How side chain changes affected a minibinder against an ArsR family regulator

The starting design was a 63-residue helical minibinder that lay against an ArsR family transcriptional regulator from Halobacteria, using its first and third helices. None of these binders was made or tested, and both the structures and the effects on binding are predictions.

Target sequence: MAGPHTSRLTETFDLLSHPYRRYVLYYLTRESEAVGIDTLAAVIANWDGDGTKTPPGSGRRDVETALRHTHLPKLADAGIVLFGTNADAIEFRATDRFDRILEETARLDGYMQTAPSE

Starting binder: PNEDEVLSLLEALKDAYAIFSEENKEEFKRDLLRFVRAGRPSLSEVLREFIRIAERIPRRMAQ

Co-folded model of the target and the binder:
Amino acid sequence: MAGPHTSRLTETFDLLSHPYRRYVLYYLTRESEAVGIDTLAAVIANWDGDGTKTPPGSGRRDVETALRHTHLPKLADAGIVLFGTNADAIEFRATDRFDRILEETARLDGYMQTAPSE
Amino acid sequence: PNEDEVLSLLEALKDAYAIFSEENKEEFKRDLLRFVRAGRPSLSEVLREFIRIAERIPRRMAQ
């Protein structure tokens, strides 16, 4: 059988194969503290609102539902994020799986938009 | 992404797919670029096609 290294590669690309999951990771890697799920949904809905990078866009409520029921559980099962104690917050777990991958996908997604310095 | 952008992605990620033989890497690249040329796919579609091609090509196995 193929070793777990091959499965890990395809799992990594599967995790990145949906724009909501990619954008969650882009946002979390730039934050130093836990982030509310409603905040993630708002940020993604605003990014998705130009309608050019994802399937036909959904409102913030639809984004939040997809995050809570599909995307964040998938990231948590892979050990990438952690739900906070009250399950309203998400914490990024640093990992070496995404080092250069996220930088390259962020560039291709156009995530390098002009943002205020914080 | 266009063909040049996908090539840059593959070069930046070569450590991530170092498990492929050189022959399989070339076949993989050719097939993925054909996909990109044919349809102008989104990044999500490119990543999903990467998985499909990788699953068709024999993975490196213990000898």

From binder helix 1, E5, L9 and A12 rested against the target helix bearing E104 and L108, while L13, A16 and I19 covered a patch running from target I101 and F13 toward the target's N-terminus. On binder helix 3, L43 sat among target R22, T105 and L108, and S44 and R48 hydrogen bonded to the backbone of target S17. Binder L47 lay against target L16 and S17, and binder F50 and I51 met target F13. Each variant was built on the best design so far, called the template, and compared with it.

The first variant, L9G/S44Q, was predicted to weaken binding greatly. Binder L9 had packed against target E104 and L108, and binder S44 had hydrogen bonded to target R22 and the S17 backbone. The variant could not be placed reliably, so its contacts were unknown. Glycine removes a nonpolar side chain and tends to destabilize helices, while glutamine may be too long for the serine's site. Either mutation could have been responsible.

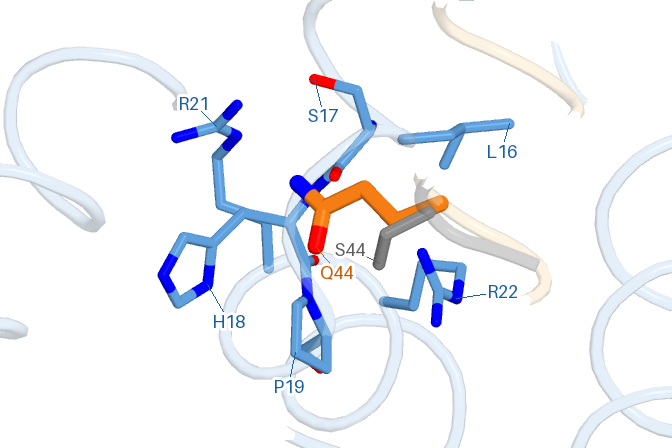
S44Q is laid onto the earlier pose near target S17 and R22, with the old side chain gray, the new one orange and target residues blue. Here and below, any dashes link polar atoms that lie close in one sampled model; the text goes by what most predictions agree on, which may be fewer bonds.

With A16L/I19H, both on helix 1, predicted binding was essentially unchanged. The leucine kept the alanine's contact with target L9 and reached T12 as well, while the histidine touched target H5 but lost the isoleucine's contact with T6. A small gain may have offset a small loss, or neither may have mattered.

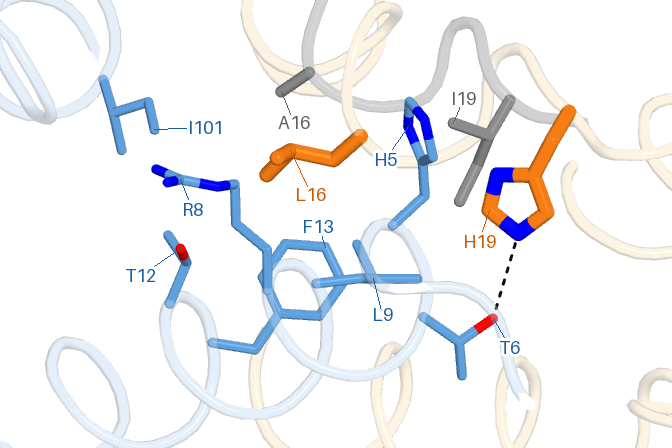
A16L/I19H is shown beside target H5, T6, L9 and T12.

R59N scored about level with the template. The arginine, near the end of helix 3, had rested on target A2 and T6, whereas the shorter asparagine made no lasting contact. This suggested that touching the target's N-terminus there was worth little.

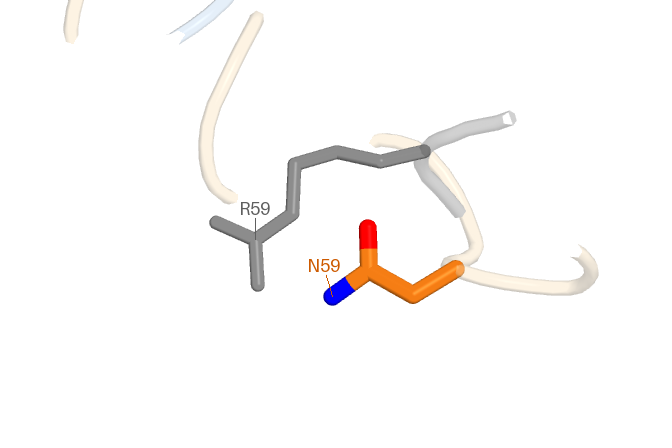
R59N is shown with the old binder laid onto the new pose and no target residue close enough to draw.

I19M also left predicted binding about where it was. Methionine gave up the isoleucine's contacts with target H5 and T6 and found no steady replacement, another sign that this edge of the interface contributed little.

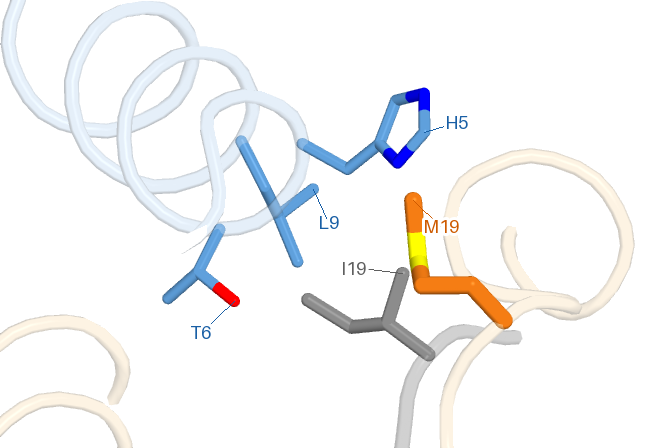
I19M is shown with target H5, T6 and L9.

Y17L came out ahead in the prediction and became the new template. The tyrosine on helix 1 had no consistent contact with the target, and the leucine only grazed target L9. So light a touch hardly explained the gain, although a smaller aliphatic side chain may have fitted better at this nonpolar margin or favored the binder's helix.

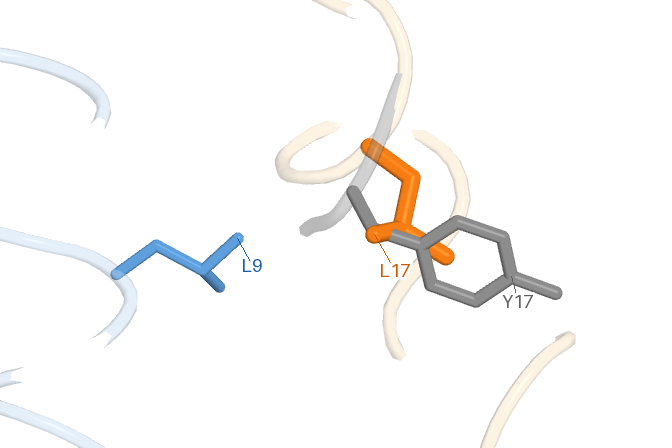
Y17L is shown next to target L9.

On the Y17L template, A12R made no real difference to predicted binding. The alanine had packed against target R100 and E104. Arginine formed a salt bridge with E104, but it lost the R100 contact and brought its positive charge near target R107. Attraction and repulsion may have roughly cancelled on this surface of mixed charge.

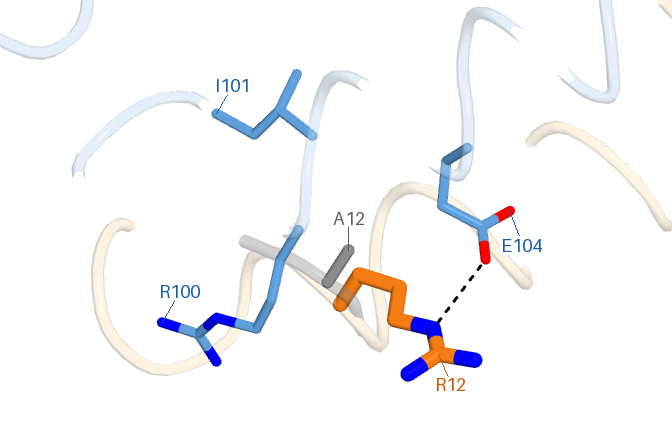
A12R is shown with target R100, I101 and E104.

L43I/S44M scored far below the template. The original pair on helix 3 had combined packing against target R22, T105 and L108 with hydrogen bonds to target S17 and R22, and the variant had no dependable binding pose. Isoleucine branches closer to the backbone than leucine, and methionine is bulkier than serine and lacks its hydroxyl. Both were plausible causes, and this variant could not separate them.

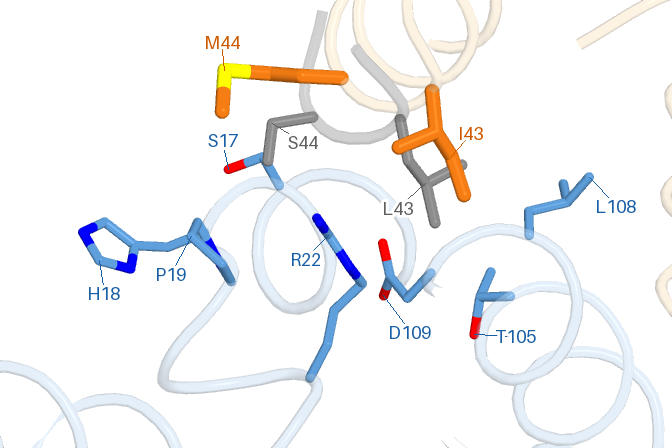
L43I/S44M is shown near target S17, R22, T105 and L108.

L43K alone sharply reduced predicted binding. Again no trustworthy pose emerged to show new contacts. In the leucine's place, lysine would have put a positive charge into a partly nonpolar site beside target R22, which probably made it a poor fit despite the nearby target D109.

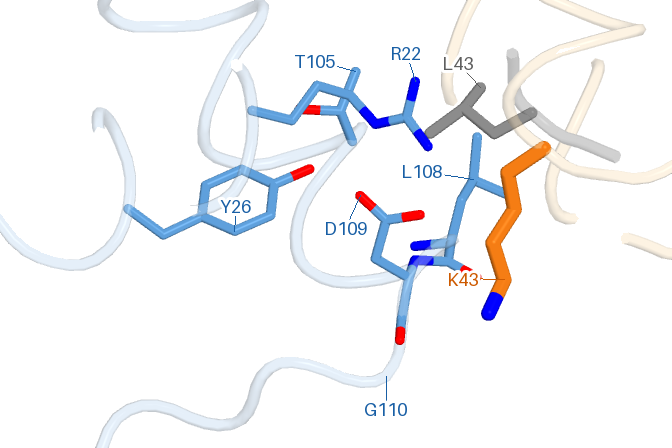
L43K is shown among target R22, Y26, T105, L108 and D109.

L13Y came out even with the template in the prediction. The tyrosine kept the leucine's contacts with target F13 and I101, added target L9 and T12, and hydrogen bonded to T12. Binder L9 also gained a contact with target I101. The site evidently had room for a ring, but the extra contacts brought no advantage, and leucine stayed.

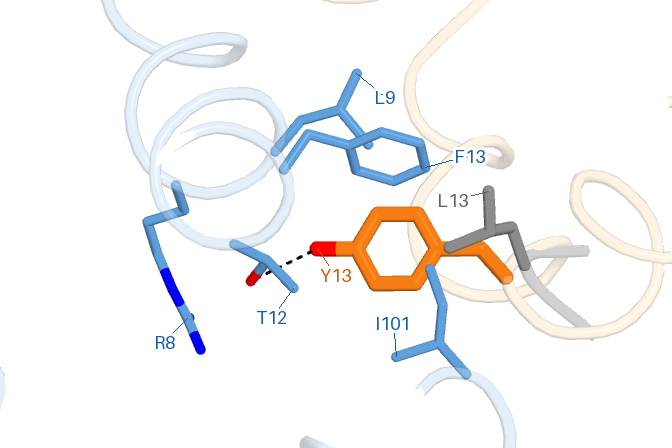
L13Y is shown against target L9, T12, F13 and I101.

I19H, now tried singly, left predicted binding unchanged. Like the isoleucine in this template, histidine lay against target H5, and it added a hydrogen bond to target T6. A hydrogen bond at the rim competes with water, which may be why it made so little difference.

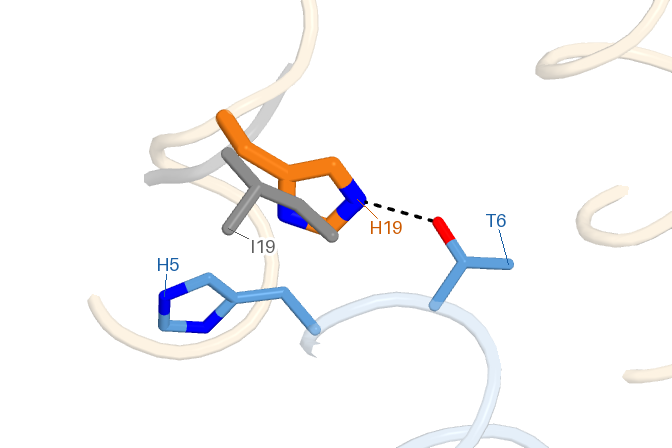
I19H is shown beside target H5 and T6.

K29R scored much the same as the template. This helix 2 position made no persistent contact with the target as either residue, and the mutation preserved its positive charge.

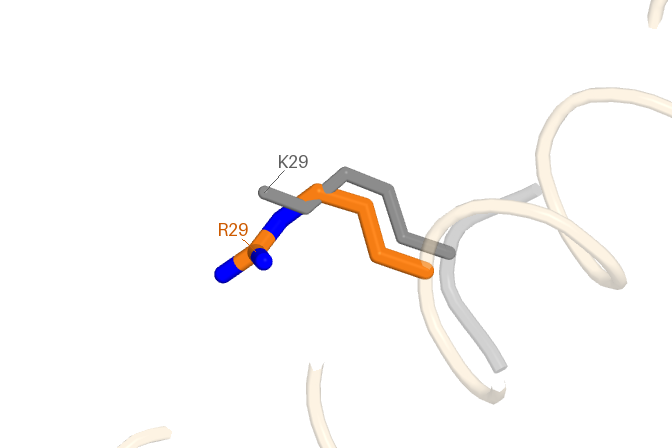
K29R is shown with no target residue near enough to draw.

With L43T, predicted binding held about steady. Threonine kept the contacts with target R22 and L108, lost T105, and hydrogen bonded to the backbone of target L108 and D109 and to the D109 side chain. Elsewhere, binder E5, L9 and A16 gained contacts with target R107, F13 and L9 respectively, while binder L47 lost target S17. The new interactions may have made up for the smaller nonpolar surface. Leucine stayed in the template, but it was not the only residue tolerated.

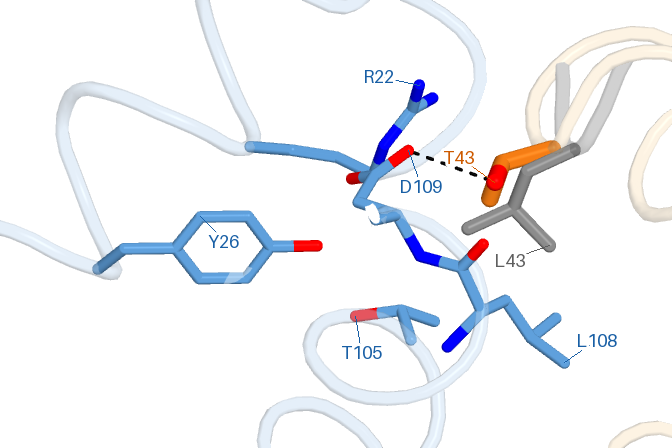
L43T is shown with target R22, T105, L108 and D109.

L43N/S44T came out far behind in the prediction. Asparagine touched target L108 and hydrogen bonded to its backbone and to target D109, but it lost the leucine's packing against R22 and T105. Binder T44 kept the hydrogen bond to target R22 and lost the one to the S17 backbone. Binder L47 also moved from target L16 and S17 to R22 and T105, suggesting that helix 3 had shifted. Polar contacts around D109 were apparently not enough, although neither mutation could be blamed individually.

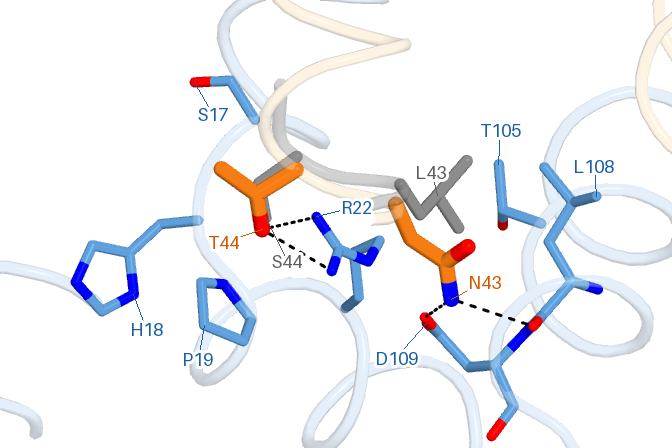
L43N/S44T is shown near target S17, R22, L108 and D109.

I51K/P58E was predicted to strengthen binding greatly, and both mutations joined Y17L in the template. Binder I51 had packed against target T10, F13 and D14. Lysine let go of F13 but kept the other two and formed a salt bridge with D14, giving that acidic residue a complementary partner. Binder P58 had made no steady contact, whereas glutamate hydrogen bonded to target T10, and removing proline may also have steadied helix 3.

The rest of the interface adjusted too. Binder L9, A12 and L17 gained packing against target L108, I101 and L9 respectively, while binder L47 lost target F13 and binder F50 lost target L9. Since neither mutation was tried alone, the gain belonged to the pair.

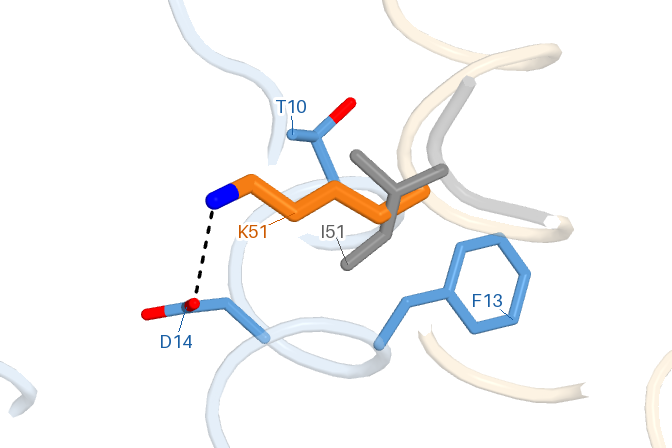
I51K is shown with target T10, F13 and D14.

S8A, on helix 1, scored level with this new template. Serine had rested against target E104 and alanine only brushed it, while binder I19 lost a contact with target L9. Neither contact seemed to matter much, and serine was retained.

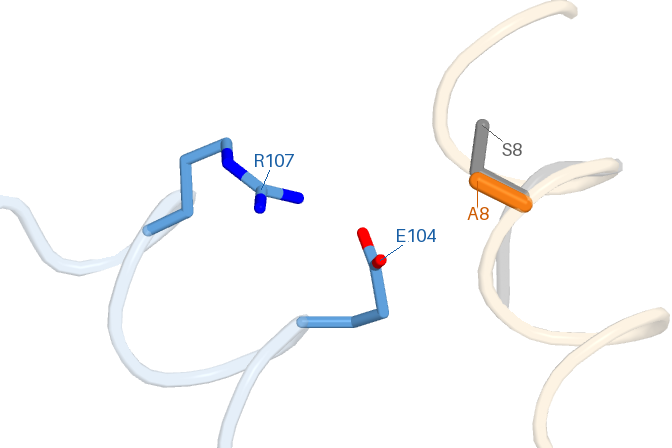
S8A is shown near target E104 and R107.

F50S improved predicted binding and was kept. Both phenylalanine and serine touched target F13 from helix 3, and binder L9 lost its contact with target L108, so the contacts did not explain the improvement. One possibility is that removing a bulky ring let the helices settle more comfortably around target F13.

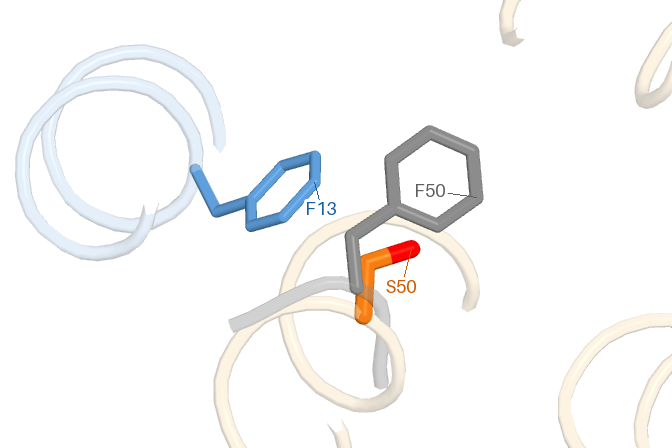
F50S is shown beside target F13.

The best design overall was therefore Y17L/F50S/I51K/P58E, which came out far ahead of the start in the prediction.

Final binder: PNEDEVLSLLEALKDALAIFSEENKEEFKRDLLRFVRAGRPSLSEVLRESKRIAERIERRMAQ

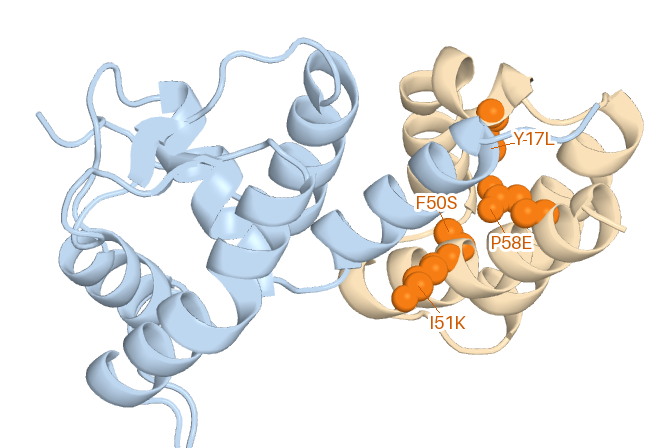
The final complex is shown with the target pale blue, the binder pale orange and the side chains that differ from the start as orange spheres.

For this target, the predictions favored a nonpolar face on binder helix 1, with L9, A12, L13 and L17 covering target I101, F13 and L9. Tyrosine was tolerated at binder position 13, but leucine did better than tyrosine at 17. On helix 3 they favored a small serine over phenylalanine at 50, and lysine at 51 facing target D14 together with glutamate in place of proline at 58. Binder L47 and R48 held the region around target L16 and S17 in the final model, though neither was varied. The mutations tried at binder positions 8, 12, 16, 19, 29 and 59 made little difference, even when they added a hydrogen bond or salt bridge.

The predictions were most sensitive around binder positions 43 and 44, beside target R22. They favored leucine or threonine at 43 and keeping serine at 44, with the caveat that S44 was only ever replaced alongside another mutation. They argued against lysine at 43 and against the combinations L9G/S44Q, L43I/S44M and L43N/S44T.